Variants of a minibinder against ribosomal RNA small subunit methyltransferase G

The starting design was a 69-residue minibinder modelled with one helix and an edge strand lying against ribosomal RNA small subunit methyltransferase G from Alphaproteobacteria. All structures and outcomes here were computed, and none was tested by experiment.

Target sequence: MIFSVGASFFTAEDFRAKTNVSRETIERLQVYAELLSERQKVQNLVSRNSLEDLWERHMLDSFQLAEHFQSSSGRFIDIGSGAGFPGLVLAIVTNRPVTLIESHGRKCSFLREVVEATAAPAVVLNTRVETYAAESAENPVDILTARALAPLSKLCEMAESLGARTCLFQKGARWRDELTEAQKVWKIRLEMFESRTSPDGRILRITGLARR

Starting binder sequence: MKFTVYVYAENKNGEERLVKAKTFSDFDEALDELMKYPPGPVAESDGDIDDLDVSPEDELKPVFVFEKD

In silico complex, binder last:
């Protein structure tokens, strides 16, 4: 368990109260949080400032996407998974199987450790999105998630190559500029949601993706 | 390219109906229109919804579509 000395940071108890996840789910997320804190001592998985506020800036930030899943089945892929946000959190809280695509071997090692320790329904693939897409033709992706991996136009390119039906992308303060650049290349159907954790950011739900 | 903002209302049975549509030639004007309609429960809305044919039990679902030229 991580203690915030002298701080008023959002806690695991605050997370459970806000999300109403089961006791079993919060225990699995606490194991995840402990493993992340230990590995961060020897590997930069997240920023130092964000680790101090882990339950808001990573756990709640990831959890908030769950309400935007429109289907209950089909393939769920998270790209550029990093320390597992948002895809691994979503798998744990929804019990929906996810494929985590991460090209960095040491990050994949961390992800696999968490999957084993939490019994998360997740498979970690140490590969590039482009390589996976080329090998996975004929396997449409129902839900594609990403956080802070690439500019929106590039994410759309990855989504197209994967045949993704629905994309849920978390964007920061430059979301408007990124949409302006994306519309030069892409036709999209967009739903846009405020973030509970990033007032300047947006959650973009994209369907109907096609090139102009 | 044209940009259309569609505003749907979903009742408690999951049935969607279109309650507004407006098309723009300018991306920023369309985006500003989208921002008038926060998604979520109508009963909790602080958006510009007074002229919409909606009930407090509905969920508001604004959609922004980049249309074919």
């Amino acid at each position: 368990m991580i203690f915030s000395v002298g701080a008023s940071f959002f806690t695991a108890e605050d997370f459970r109260a806000k999300t109403n996840v089961s006791r079993e789910t919060i225990e699995r997320l606490q194991v995840y949080a402990e493993l992340l804190s230990e590995r961060q001592k020897v590997q930069n998985l997240v920023s130092r400032n964000s680790l101090e506020d882990l339950w808001e800036r990573h756990m709640l930030d990831s959890f908030q996407l769950a309400e935007h899943f429109q289907s209950s089945s089909g393939r769920f892929i998270d790209i550029g998974s990093g320390a597992g946000f948002p895809g691994l959190v979503l798998a744990i809280v929804t019990n929906r199987p996810v494929t985590l695509i991460e090209s960095h071997g040491r990050k994949c090692s961390f992800l696999r450790e968490v999957v084993e320790a939490t019994a998360a329904p997740a498979v970690v693939l140490n590969t590039r999105v482009e390589t996976y897409a080329a090998e996975s033709a004929e396997n449409p992706v129902d839900i594609l998630t990403a956080r802070a991996l690439a500019p929106l136009s590039k994410l759309c390119e990855m989504a197209e190559s994967l045949g993704a039906r629905t994309c849920l992308f978390q964007k920061g303060a430059r979301w408007r500029d990124e949409l302006t650049e994306a519309q030069k290349v892409w036709k999209i159907r967009l739903e846009m949601f405020e973030s509970r954790t990033s007032p300047d950011g947006r959650i973009l739900r994209i369907t109907g993706l096609a090139r102009r | 390219m044209k940009f259309t903002v569609y505003v749907y209302a979903e009742n408690k049975n999951g049935e969607e109906r279109l309650v507004k549509a407006k098309t723009f030639s300018d991306f920023d004007e369309a985006l500003d229109e989208l921002m008038k309609y926060p998604p979520g429960p109508v009963a909790e809305s602080d958006g510009d919804i007074d002229d919409l044919d909606v009930s407090p039990e509905d969920e508001l679902k604004p959609v922004f579509v980049f249309e074919k030229d």

The binder's third strand paired with a target strand through backbone hydrogen bonds, from binder F64 to target L190 and from binder F66 to target I188. On the binder's first helix, F27, L31 and M35 covered the target helix spanning W175 to Q183, L34 met target M192, and D28 and D32 formed salt bridges with target R176. Binder M1, F3 and P39 rested against target R212, Q183 and F193, respectively.

Each variant carried one swap in the binder and was compared with the parent sequence, meaning the best design up to that point.

1. P62V, in the third strand, was predicted to improve binding. Valine, like proline, only grazed target L190 and E191, but binder K61 now lay against target E191, near the like-charged R189, and binder M1 reached target K187. Proline lacks a backbone NH and fits poorly in most strands, so valine may have helped by making the pairing strand more regular. The swap was carried forward.

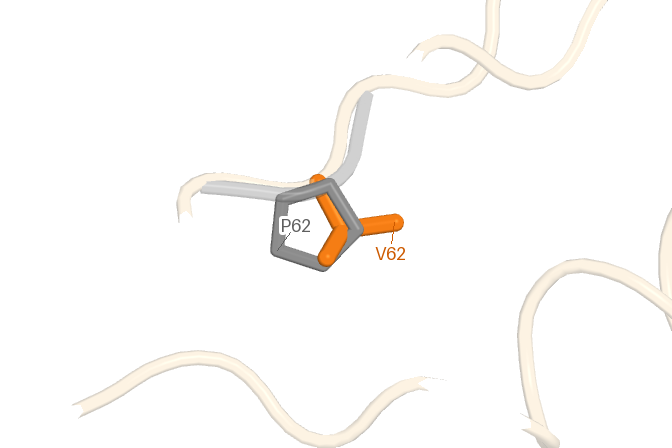
The P62V site, with the old side chain in gray and the new one in orange; target residues, blue in other close-ups, are too distant to appear. These views use one predicted model apiece and draw its polar contacts as dashes; the text goes by what most predictions agree on, which may be fewer bonds.

2. V63L, at the next strand position, underperformed in silico. Valine had touched both R189 and E191 of the target, whereas leucine kept only R189, and the salt bridge from binder D28 to target R176 also disappeared. A compact, beta-branched side chain probably suited this strand better, and V63 stayed.

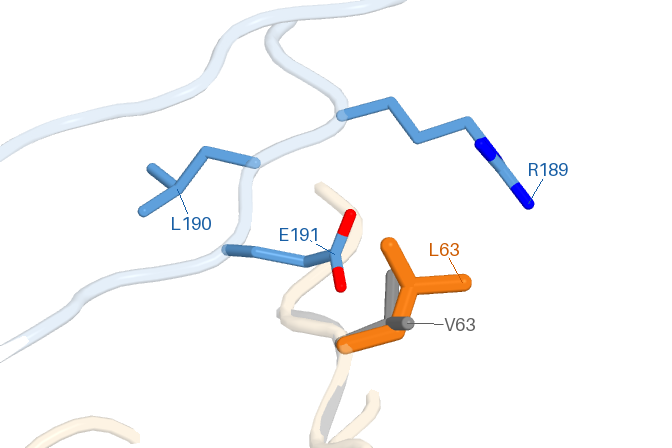
V63L beside target R189, L190 and E191.

3. M35S, in the first helix, was computed to be strongly unfavorable and was discarded. Methionine had lain against target W175 and M192, while serine made a hydrogen bond to target R176. Binder L34 and P39 found new contacts, but F3, D28 and L31 each lost contact with a former partner. The small polar group apparently could not replace a long nonpolar side chain on this patch.

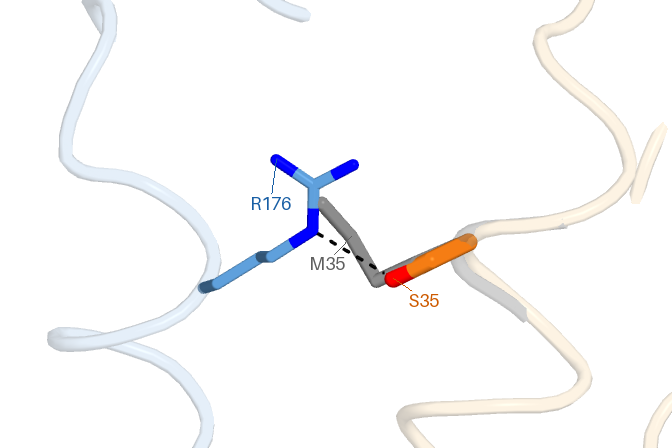
M35S near target R176, with the old binder laid onto the new pose.

4. L31E, one turn earlier in the helix, gave a far poorer predicted binder. Leucine had nestled against target W175 and R176, and with glutamate the binder could no longer be placed reliably. Although an acid might seem a match for the arginine, the cost of burying a charge beside the tryptophan probably outweighed any attraction. Leucine was retained.

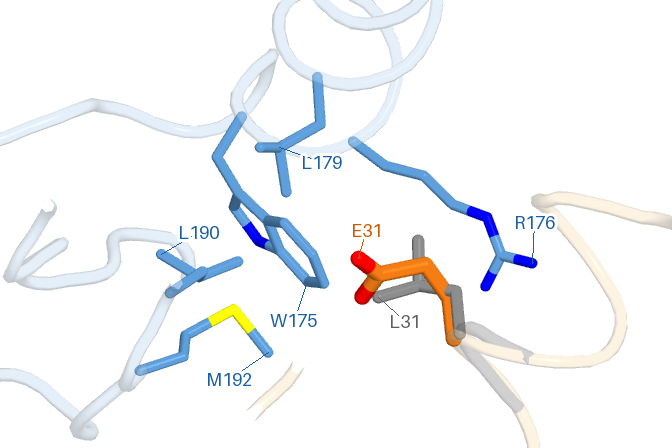
L31E laid onto the earlier design's pose, among target W175, R176, L179, L190 and M192.

5. F66L, in the third strand, was predicted to destabilize the complex severely and was not kept. Phenylalanine had contacted target Q183, K187 and I188 while its backbone bonded to I188. The variant had no dependable docked arrangement, so its contacts could not be read. Leucine was perhaps too small to fill the space between the target's helix and strand.

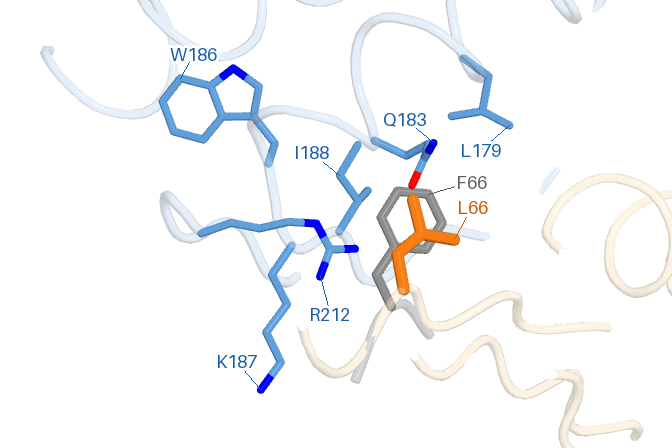
F66L with target L179, Q183, W186, K187, I188 and R212.

6. M1L, at the binder's amino terminus, left predicted binding about unchanged. Leucine held on to target R212 but not K187, and binder F3 slipped away from target Q183. This loop position seemed to accept either nonpolar side chain, and the parent sequence kept its methionine.

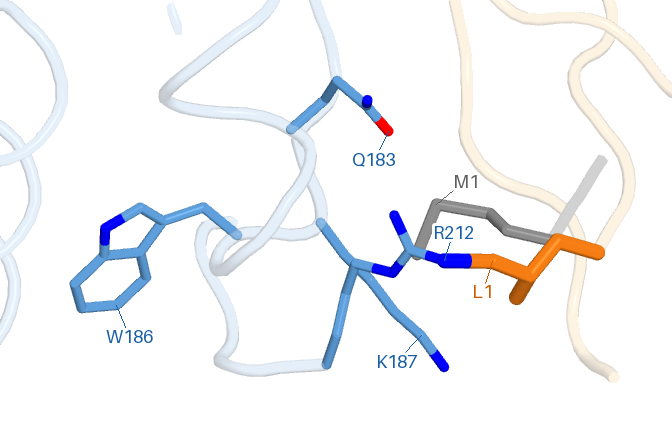
M1L alongside target Q183, W186, K187 and R212.

7. L31K, in the first helix, underperformed by a wide margin in silico and was dropped. As with glutamate, no trustworthy pose emerged once the leucine against target W175 and R176 was replaced. Since both charges fared badly, the position most likely needed a nonpolar side chain, and lysine may also have been repelled by R176.

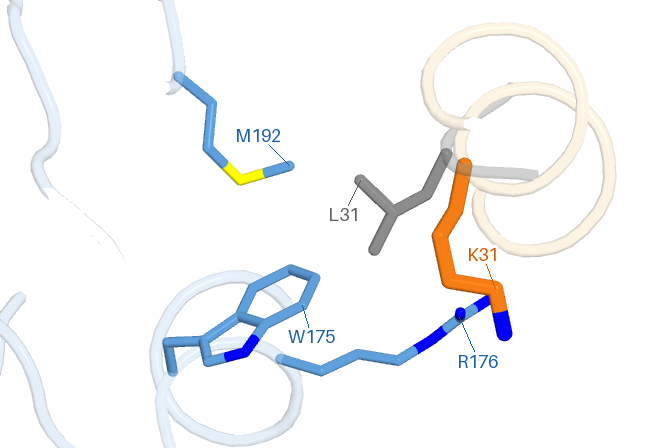
L31K laid onto the earlier design's pose, with target W175, R176 and M192.

8. D32Q, also in the first helix, was predicted to impair binding. The aspartate's salt bridge with target R176 was lost, and glutamine found no lasting partner. Binder D28 lost its bridge too, and packing shifted, with binder L34 replacing L31 against target W175. The negative charge may have helped to position the helix, and D32 remained in place.

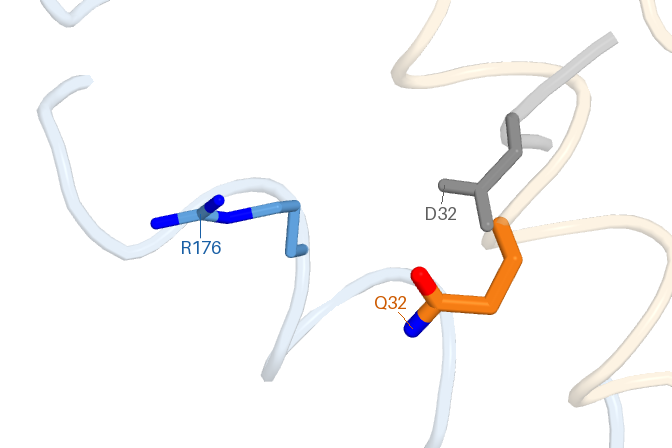
D32Q next to target R176.

9. F66W, in the third strand, greatly outperformed the parent sequence in silico. Tryptophan preserved the backbone bond to target I188 and the packing against Q183 and I188, gave up K187, and reached L179 and A182 on the target helix. The larger ring system probably filled the space between helix and strand more completely, consistent with the result for the smaller leucine. The gain came despite loss of the salt bridge from binder D28 to target R176, and W66 was adopted.

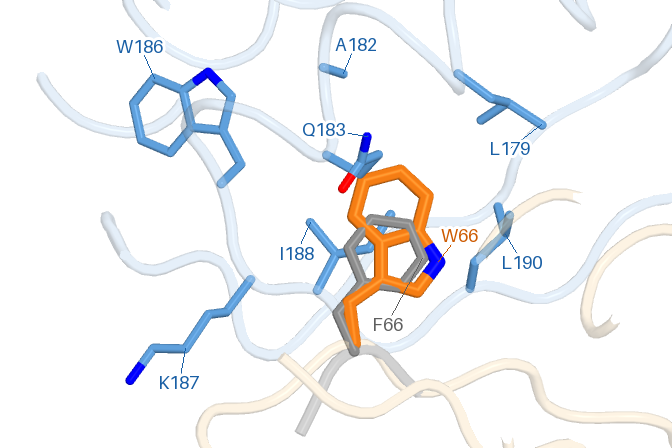
F66W among target L179, A182, Q183, W186, K187, I188 and L190.

10. K68D, in the loop at the binder's carboxyl end, was predicted to stabilize the complex. Lysine had made only glancing contact with target K187 and R212, both positive like itself. Aspartate settled against K187 and formed a salt bridge with it, plausibly turning a repulsion into an attraction. The swap joined V62 and W66 in the parent sequence.

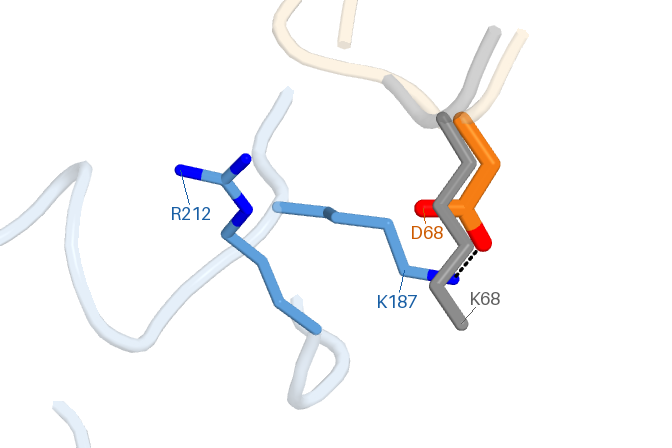
K68D with target K187 and R212.

11. D68L, at the same loop position, was computed to be highly unfavorable, so aspartate stayed. Leucine still touched target K187 but could not pair with its charge. Farther away, binder D32 lost its salt bridge with target R176, while binder L34, M35 and P39 gained packing. The added nonpolar contact apparently did not make up for the lost charge pairs.

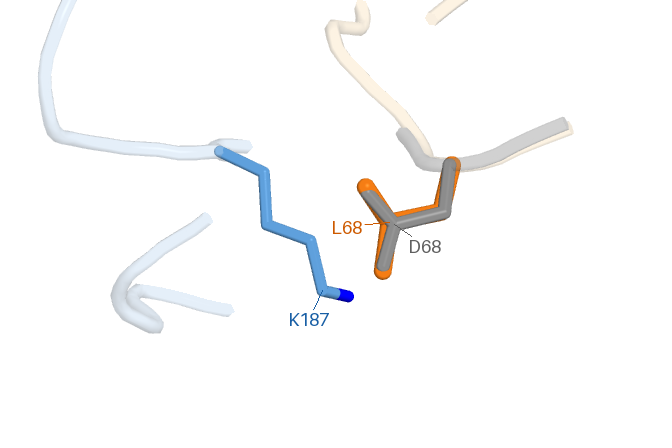
D68L beside target K187.

12. F3N, in the first strand, made a much poorer predicted binder and was set aside. Phenylalanine had leaned on target Q183, whereas asparagine had no consistent contact with the target. Binder M1 took up Q183 and binder D28 bonded to target R176, but binder D68 lost its packing against target K187. Because the F3 contact had also vanished in M1L at no evident cost, its loss alone did not explain the result; the ring may also have supported the binder's own fold.

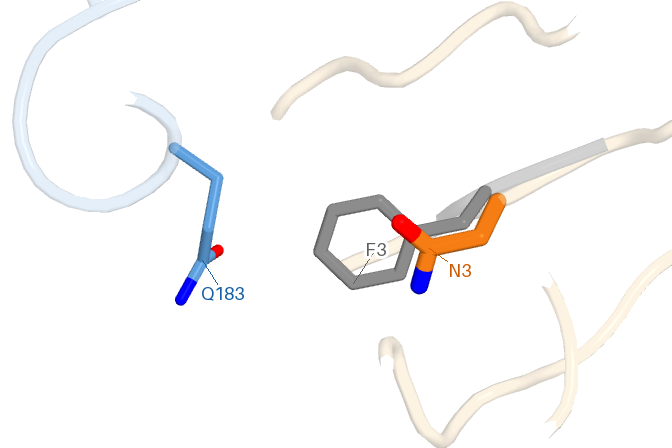
F3N near target Q183.

13. D28R, in the first helix, was computed to be roughly neutral. By this stage the aspartate only brushed target T180, and arginine engaged nothing steadily, which suggested a tolerant position at the rim. The salt bridge from binder D32 to target R176 disappeared without a clear penalty, so that bridge was probably not the whole explanation for D32Q. The parent sequence was left as it was.

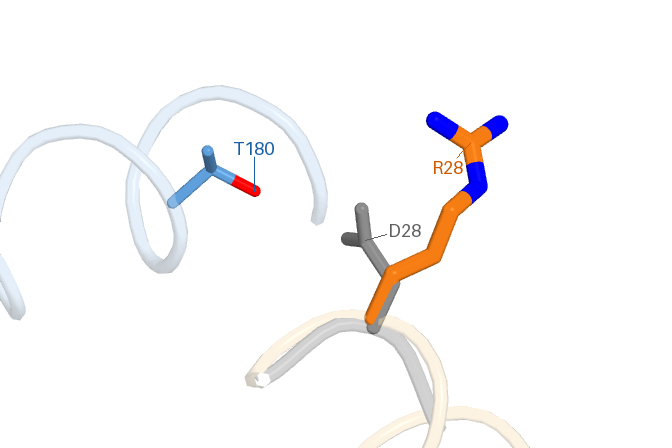
D28R with target T180.

14. D68W, in the carboxyl-terminal loop, underperformed in silico and was not carried forward. Tryptophan spread across target K187 and R212 but gave up the salt bridge. An aromatic face can lie favorably against positive side chains, which may be why it cost less than leucine, though it still fell short of aspartate.

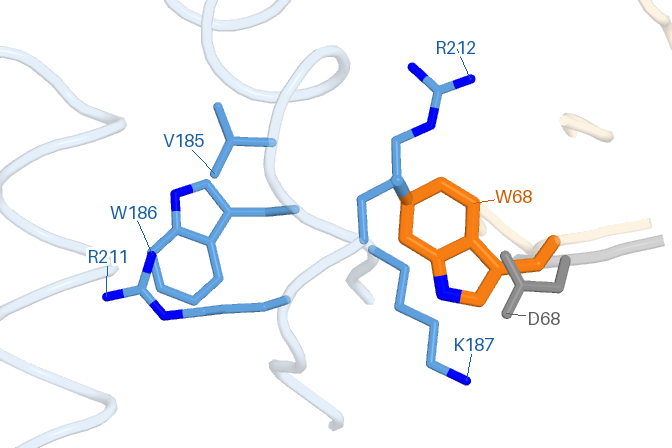
D68W among target V185, W186, K187, R211 and R212.

15. M1E, at the amino terminus, was predicted to destabilize the complex. Glutamate replaced methionine's packing against target R212 with a salt bridge, and binder D28 and L31 gained contacts with target R176 and L179, respectively. However, binder W66 lost target L179 and A182, and binder F3 lost target Q183. The new charge pair may have drawn the binder away from its best aromatic fit, and methionine was kept.

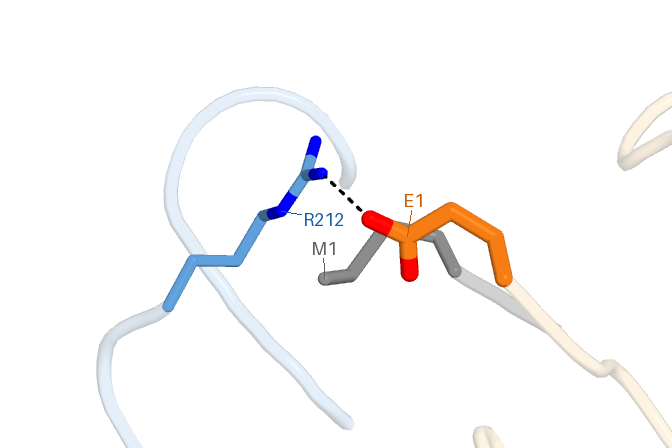
M1E next to target R212.

The best design overall was variant 10, which combined P62V, F66W and K68D. It was a far better predicted binder than the starting design, and its interface was modelled with confidence.

Final binder sequence: MKFTVYVYAENKNGEERLVKAKTFSDFDEALDELMKYPPGPVAESDGDIDDLDVSPEDELKVVFVWEDD

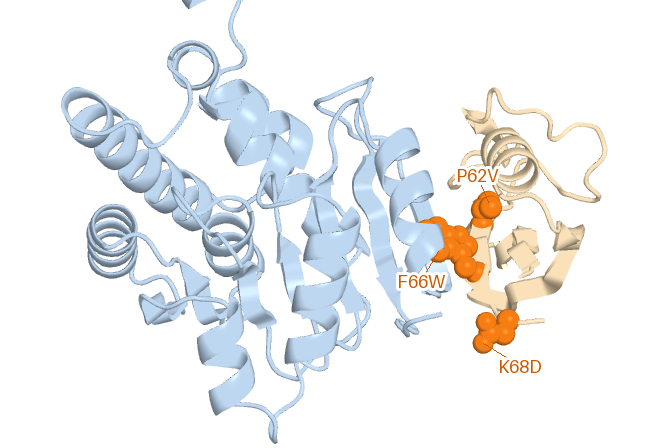
The whole final complex, with the target in pale blue, the binder in pale orange and the side chains changed by P62V, F66W and K68D as orange spheres.

Against this target, the predictions favored a binder strand paired with target I188 and L190, with valine at binder positions 62 and 63. They favored a large aromatic at position 66, where tryptophan reached target L179 and A182, and an acid at position 68 facing target K187. On the binder helix, they preferred nonpolar L31 and M35 over target W175 and aspartate at position 32 near target R176, while position 3 did best with its phenylalanine. Position 28 tolerated a charge reversal, and position 1 accepted methionine or leucine. The predictions weighed against proline at 62, either charge at 31, small polar residues at 3 or 35, a smaller side chain at 66, removal of the acids at 32 or 68, and a terminal salt bridge gained at the expense of aromatic packing.